# Mutating a minibinder against a rhodanese-like protein

The target was the rhodanese-like domain-containing protein from Ilyomonas limi.

Target sequence: MRPAITKQEVQLLQQTNASVKMVDIRAIEEYEKQHIPRVMNIPAEHLNDNLIVFDREDIIVCICTHGKERSQQAAELLYHQGFKNTFYLLGGTAGWLNQETPLAKASTDISLLHLEAAMNNREN

Starting binder sequence: SEKSVEEYFEEFNELLKEYGVYQDGESILLRVRIAAIQQNEDYSPEEKEELIEETEEQLEELQ

Backbone model:
């Protein structure tokens, strides 16, 4: 199962020499209503027909509205096609535009407690 | 540790050049996650150390 990546992690990758390709896999109608600026749109059903846009060393970030099954399945598809650095955006388009900062799943018990404490401090 | 965010980026870029990332995308994610934790000003030094240790354990399990 391909892991999620956060907005902060994507932004850090964009500061490196890595090739980062963000792709919105939603239908064009959803994309046109609201999307992350400068992110390309390749609807999921057309990914196999558009693999030429990706290089094997690309870090590919699949994006849907909320960062759930659709983008995870798109990342799995690209992974099985040989793009081994494929992830999906945690929180999707909605999360990116609201700037939420969730931490990785494997550290979540302690990380969630610390994140809640930090958010409470900000409200004060 | 005392490694700066810039030092993490330099190591990351060297790993990309030497080994590539296409064989183990989970390790690249975990390395970026360490940099994100270091950069997060909402965490105390103790929180950063704990989160980084857990992330490094996950990275070691991929070996």
């Amino acid at each position: 199962m391909r892991p999620a990546i956060t907005k902060q992690e994507v932004q850090l990758l964009q500061q490196t020499n890595a090739s980062v390709k963000m792709v919105d896999i939603r239908a064009i109608e959803e994309y046109e209503k609201q999307h992350i600026p400068r992110v390309m749109n390749i609807p999921a059903e057309h990914l196999n027909d558009n693999l030429i846009v990706f290089d094997r060393e690309d870090i590919i970030v699949c994006i849907c509205t909320h960062g759930k099954e659709r983008s995870q399945q798109a990342a799995e598809l690209l992974y099985h096609q040989g793009f081994k650095n494929t992830f999906y955006l945690l929180g999707g388009t909605a999360g990116w535009l609201n700037q939420e900062t969730p931490l990785a799943k494997a550290s979540t018990d302690i990380s969630l407690l610390h994140l809640e404490a930090a958010m409470n401090n900000r409200e004060n | 540790s005392e490694k700066s965010v810039e030092e993490y980026f330099e190591e990351f870029n060297e790993l990309l050049k030497e080994y590539g990332v296409y064989q183990d995308g989970e390790s690249i994610l975990l390395r970026v996650r360490i940099a994100a934790i270091q950069q997060n000003e909402d965490y105390s030094p103790e929180e950063k150390e704990e989160l980084i240790e857990e992330t490094e354990e996950q990275l070691e399990e991929l070996q």

All structures and effects on binding here were a prediction model's estimates, presumably sensible but never measured.

## 1. L29→M, A36→M, E47→H

With L29→M, A36→M and E47→H, the binder came out behind the starting design, the initial reference, in the prediction. Its L29 had rested against target P3, I5 and F87, and its A36 against target Q8, while E47 had no stable partner. The variant could not be placed reliably; two long methionines may have fitted those sites poorly.

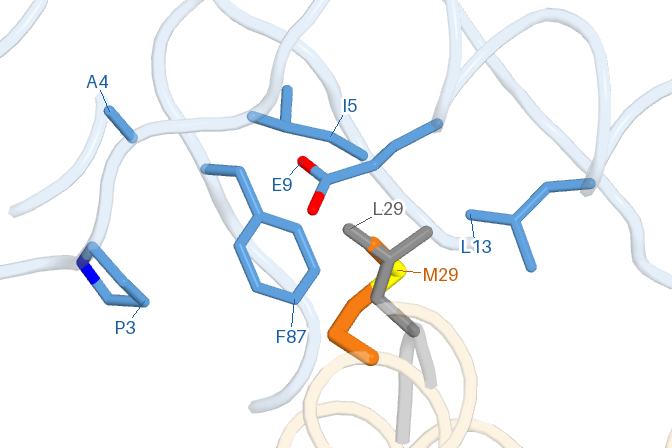
L29→M, with the old side chain in gray, the new one in orange and target residues including P3, I5 and F87 in blue. Here and below, any dashes link polar atoms that lie close in one sampled model; the text follows the consensus of the predictions, so the two can differ.

## 2. N13→I, I28→Q, E47→A

N13→I, I28→Q and E47→A were together predicted to diminish binding. Binder N13 had hydrogen-bonded to the backbone of target N17, which an isoleucine side chain cannot do, and binder I28 had given target F87 a nonpolar neighbor. Either loss could have mattered, but the model offered no dependable complex to inspect.

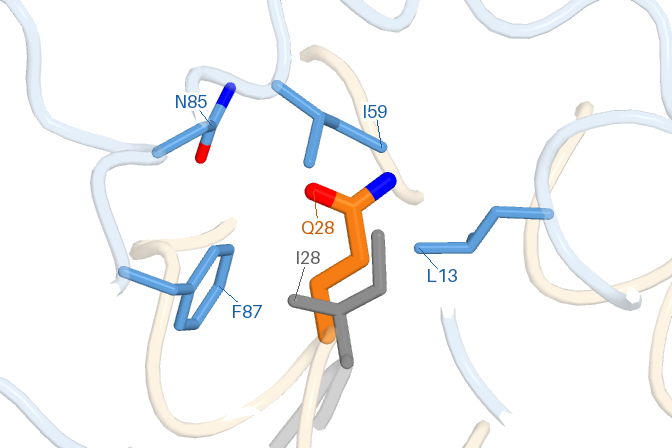
I28→Q beside target L13, I59, N85 and F87.

## 3. A36→V, Q39→M

A36→V with Q39→M came out about level in the prediction, so the reference stayed. In a shifted pose, binder V36 met target Q8 and E9 but lacked alanine's backbone hydrogen bond to Q8. Binder Q39 had leaned on target L12, whereas M39 only grazed target L12 and L103. Gains and losses may have cancelled.

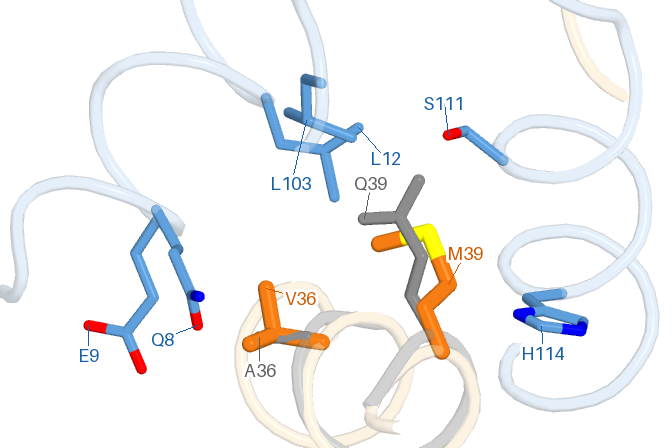
A36→V and Q39→M near target Q8, E9, L12 and L103, with the old binder overlaid on the new pose.

## 4. G25→W, A36→Q

The variant carrying G25→W and A36→Q was less likely to bind, by the model, and its placement was uncertain. Binder G25 had brushed target R2, K84, N85 and F87, and binder A36 had sat against target Q8. Both side chains grew considerably, so crowding was a plausible cause.

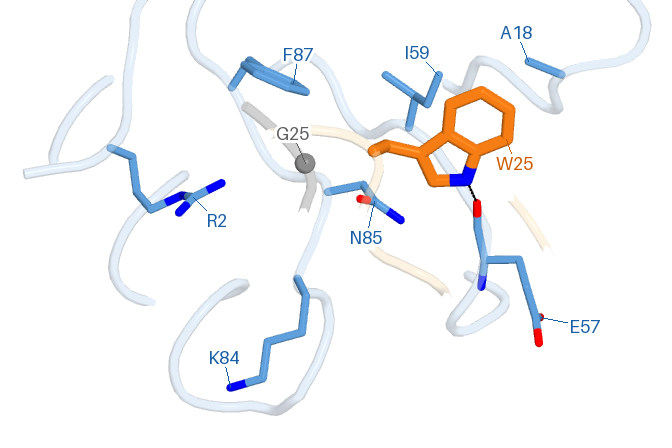
G25→W among target R2, K84, N85 and F87.

## 5. F9→E, V32→Y

Pairing F9→E with V32→Y put the binder behind in the prediction. Its F9 had covered target L12, Q15 and T16, and its V32 had fitted against target E9 and L13. No trustworthy pose emerged. Glutamate may have brought charge onto a partly nonpolar surface, or tyrosine may have overfilled the space valine occupied.

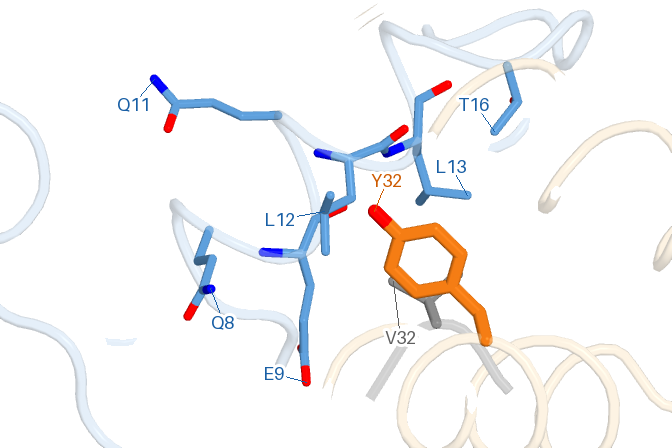
V32→Y overlaid on the earlier pose, near target E9, L12 and L13.

## 6. L29→T

On its own, L29→T was predicted to diminish binding. Binder L29 had reached target P3, I5 and F87, and with threonine the model no longer settled on an arrangement. This single mutation suggested that the hydrophobic patch needed more nonpolar surface than a short, hydroxyl-bearing side chain supplied. Threonine is also less suited to a helix.

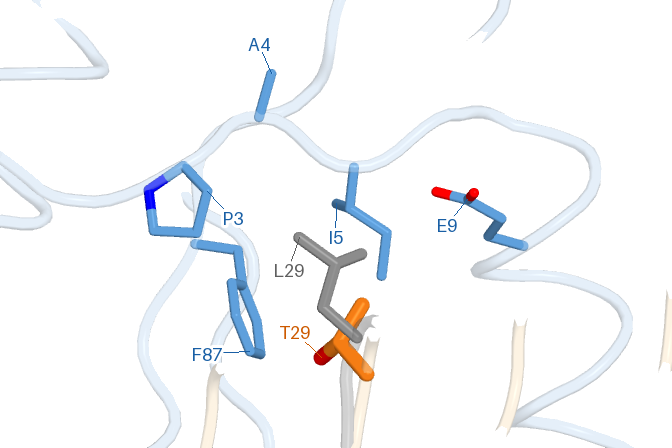
L29→T overlaid on the earlier pose, facing target P3, I5 and F87.

## 7. L16→F

L16→F left predicted binding about unchanged and was not kept. Like the leucine, binder F16 lay against target A18, although the pose moved and binder N13 stopped packing against target N17. The larger ring seemed to be tolerated without finding another partner.

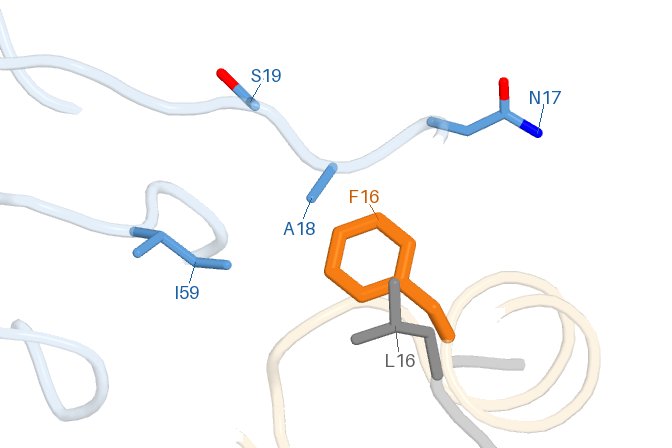
L16→F next to target N17, A18, S19 and I59.

## 8. F9→M, V21→R, I28→K

By the model, F9→M, V21→R and I28→K made binding less likely. The binder lost its aromatic ring beside target L12 and gained a charge where I28 had met target F87. Binder V21 had bonded to target N85 through its backbone, which arginine could in principle also do. Without a reliable pose, the three effects remained unresolved.

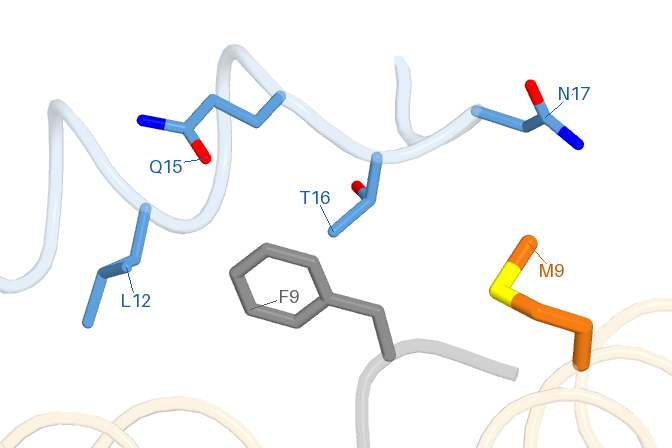
F9→M overlaid on the earlier pose, beside target L12, Q15, T16 and N17.

## 9. D24→S, L29→V

The D24→S and L29→V variant fell behind the reference in the prediction. Binder D24 had only skimmed target N85, so the likelier cause was valine falling short of target P3, I5 and F87. That agreed with the threonine result, though the new contacts were too uncertain to confirm it.

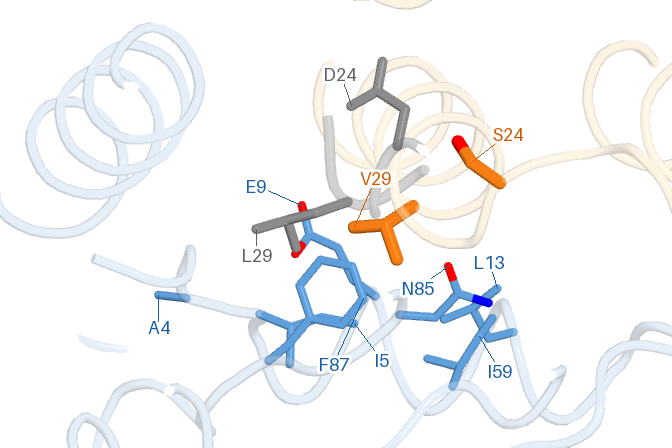
L29→V and D24→S with target I5, N85 and F87.

## 10. I28→Q, L29→F

The model predicted diminished binding for I28→Q combined with L29→F. Both original binder residues had contacted target F87, and the variant found no well-defined position. Added polarity at 28 or a bulky, rigid ring at 29 could have spoiled the fit.

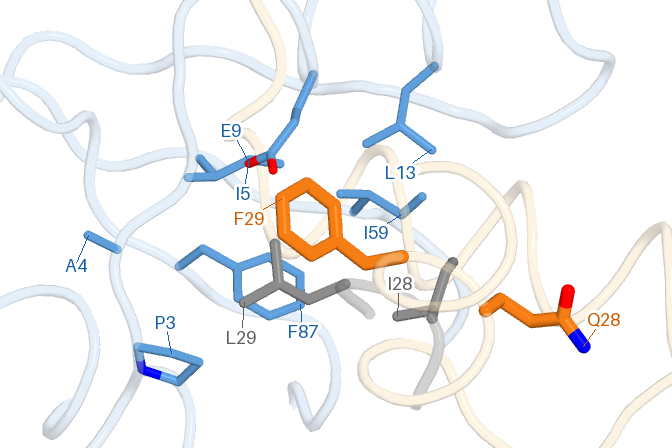
L29→F and I28→Q overlaid on the earlier pose, near target P3, I5, I59 and F87.

## 11. R33→Y, A36→H

R33→Y and A36→H gave a binder that the model considered less likely to bind. Its R33 had formed a salt bridge with target E9, which neutral tyrosine could not replace, and histidine added bulk beside target Q8. Either might explain why no convincing complex formed in the prediction.

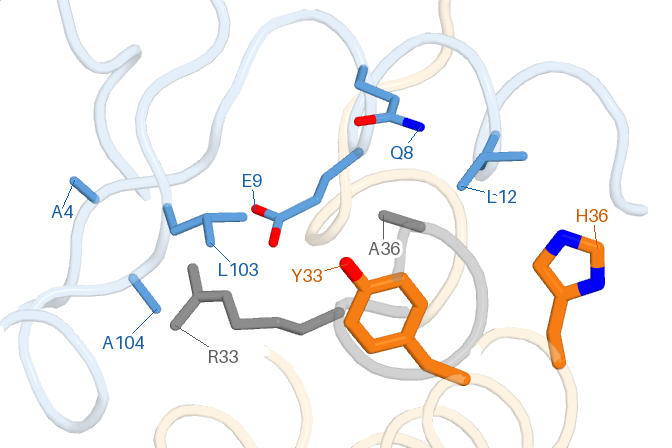
R33→Y and A36→H overlaid on the earlier pose, near target A4, Q8 and E9.

## 12. F12→Y, L16→I, L29→A

Together, F12→Y, L16→I and L29→A came out behind in the prediction. Binder F12 had lain across target L13 and T16, and binder L16 against target A18; their replacements could not be located with confidence. Alanine removed most of the side chain facing target P3, I5 and F87, making it a reasonable but unproven suspect.

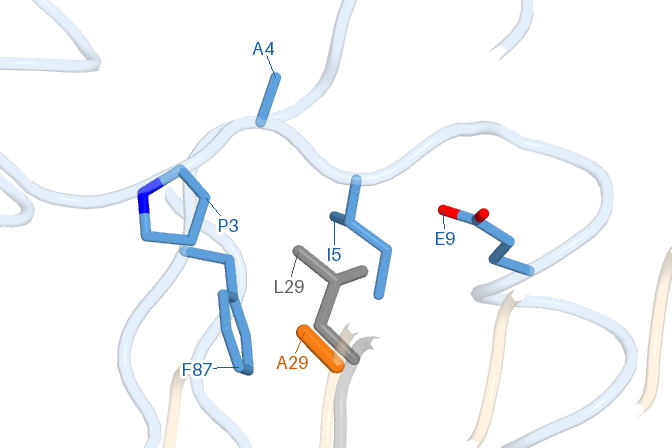
L29→A overlaid on the earlier pose, opposite target P3, I5 and F87.

## 13. L16→I, G20→S

L16→I with G20→S came out ahead in the prediction and became the reference. Binder I16 retained the contact with target A18, and neither glycine nor serine at 20 had a lasting partner. As the pose shifted, binder F9 and N13 lost their packing against target T16 and N17, respectively. The contacts did not explain the gain.

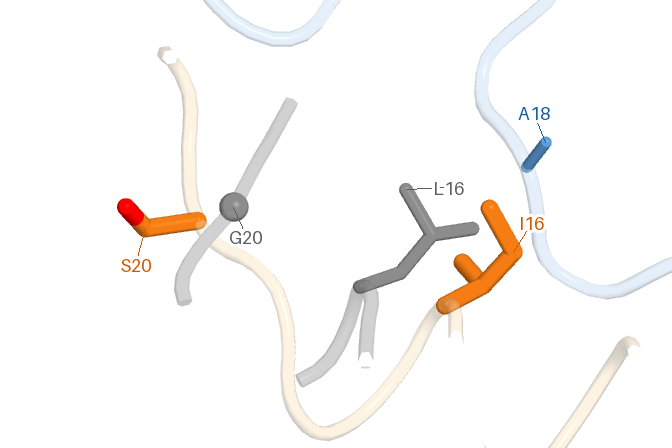
L16→I and G20→S with target A18.

## 14. F12→P, D24→K, R33→F

F12→P, D24→K and R33→F were predicted to diminish binding sharply. Proline removed the ring that met target L13 and T16 and probably disturbed the binder's first helix. Phenylalanine could not maintain the salt bridge to target E9, while the charge reversal at 24 affected only a glancing contact with target N85. The binder's new position remained undetermined.

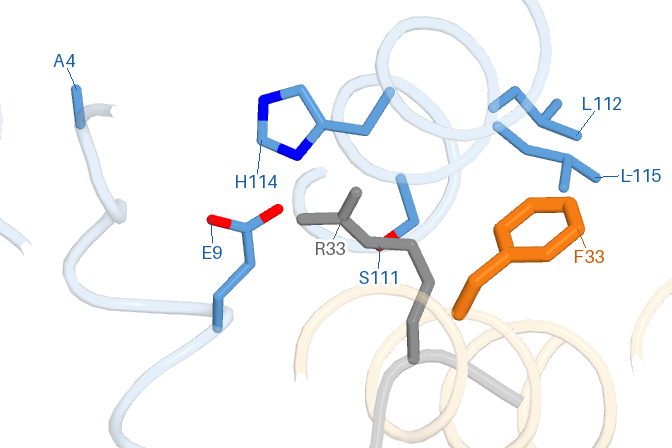
R33→F near target A4, E9, S111 and H114.

## 15. N13→K, Y22→F, Q23→K

With N13→K, Y22→F and Q23→K, the binder was more likely to bind, by the model, and all three were carried forward. Binder N13 had contacted target T16 and bonded to the backbone of target N17; K13 only grazed target Q15 and T16. Binder position 22 still lacked a steady partner, and the light contact at 23 moved from target N85 to K84. The shifted pose brought binder I16 against target T16, which may have helped, but no single mutation could be credited.

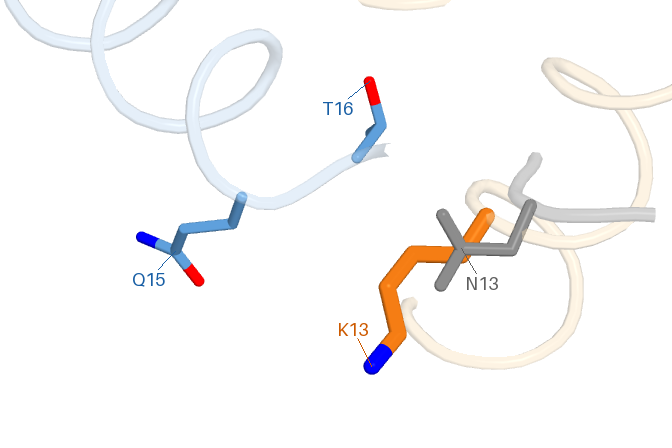
N13→K beside target Q15 and T16, with the old binder overlaid on the new pose.

## 16. Q38→R

The single mutation Q38→R was predicted to boost binding greatly, and this variant became the reference. Neither residue, in the binder's second helix, made a persistent target contact, so direct contacts offered no explanation. The pose did shift, suggesting an indirect effect, perhaps through helix stability or overall charge.

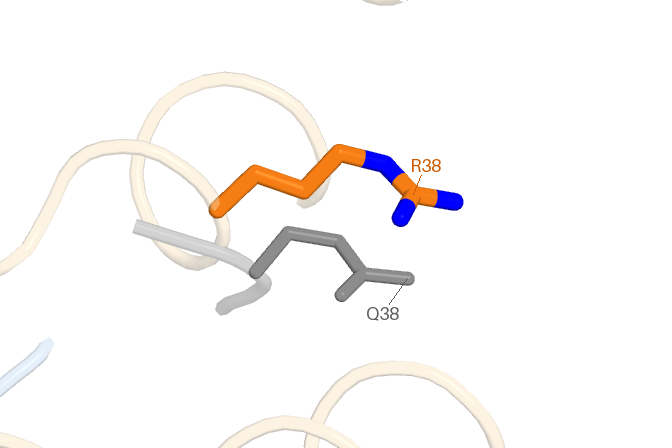
Q38→R, with no target residue close enough to be drawn.

## 17. V21→N

V21→N moved the binder ahead in the prediction and was kept. Binder V21 had lightly touched target E57, whereas N21 had no consistent contact. Nearby, binder Y19 gained packing against target A18 and hydrogen bonds to the backbones of target S19 and E57, while binder G25 lost its backbone bond to target N85. The benefit plausibly came from letting the tyrosine engage.

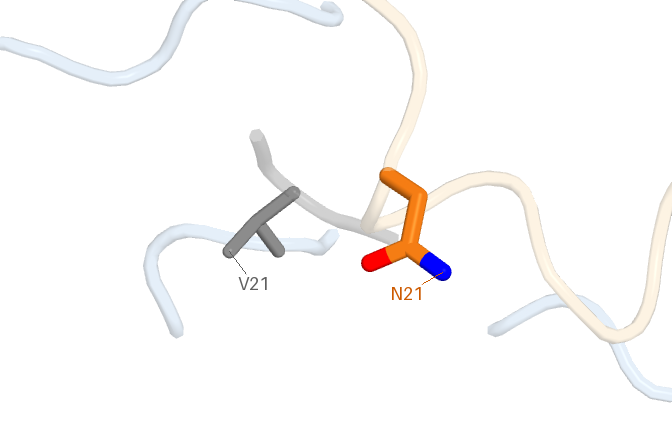
V21→N, with the old binder overlaid on the new pose and no target residue near enough to draw.

## 18. F9→V, Y43→M

F9→V and Y43→M left the binder far less likely to bind, by the model. Its F9 had pressed against target L12 and Q15, but V9 scarcely reached L12. Binder Y43 had met target L103, while M43 met target I110 in a shifted pose. Binder K13 gained packing and a hydrogen bond with target Q15, and binder G25 regained its bond to target N85, but binder F22 lost its backbone bond to target K84. The new contacts apparently could not offset the loss of one or both aromatic rings.

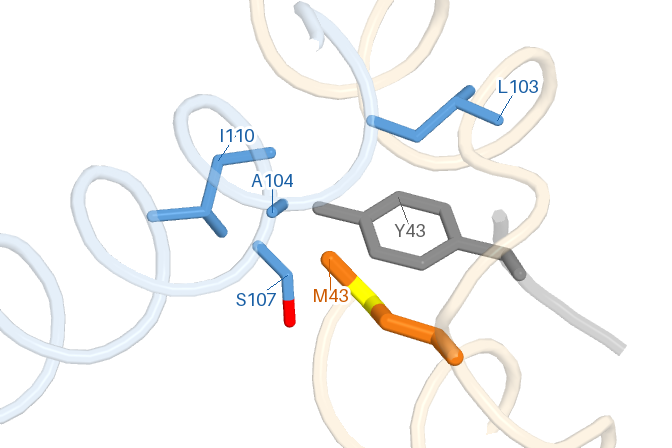
Y43→M near target L103, A104, S107 and I110.

## What the predictions favored

Variant 17 was the best design, far ahead of the start in the prediction and with a confidently modelled interface. It carried N13→K, L16→I, G20→S, V21→N, Y22→F, Q23→K and Q38→R.

Final binder sequence: SEKSVEEYFEEFKELIKEYSNFKDGESILLRVRIAAIRQNEDYSPEEKEELIEETEEQLEELQ

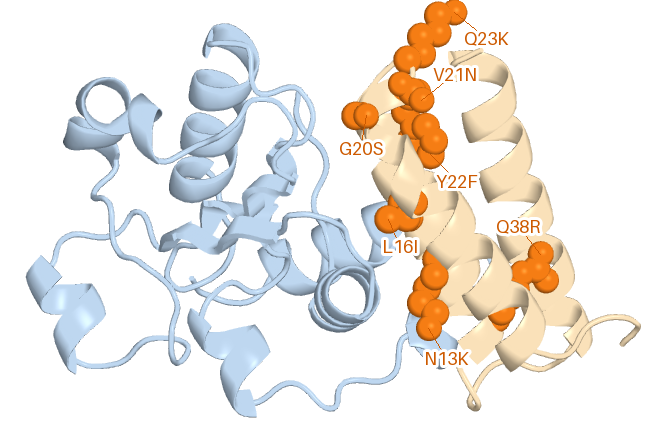
The final complex, with the target in pale blue, the binder in pale orange and side chains that differ from the start as orange spheres.

On the binder's second helix, the predictions favored aliphatic side chains: I28 against target I59 and N85, L29 against target P3, I5 and F87, and V32 against target E9, L12 and L13. Every variant that replaced L29 fell behind, though only threonine was tried alone. Alongside these, they favored a positive R33 for target E9 and a small residue at 36 for target Q8.

Elsewhere they favored aromatic binder residues: F9 over target L12 and Q15, F12 on target T16, Y43 on target L103, and Y19 bonding to the target backbone at S19 and E57. Arginine at 38 and asparagine at 21 each boosted predicted binding without a steady contact of their own.

Mostly on the evidence of combined mutations, the predictions argued against polar or charged residues at binder positions 9, 28 and 29, bulky ones at 25, 32 and 36, proline in the first helix, and loss of the R33 salt bridge. They favored keeping the central contacts intact and varying the positions around them.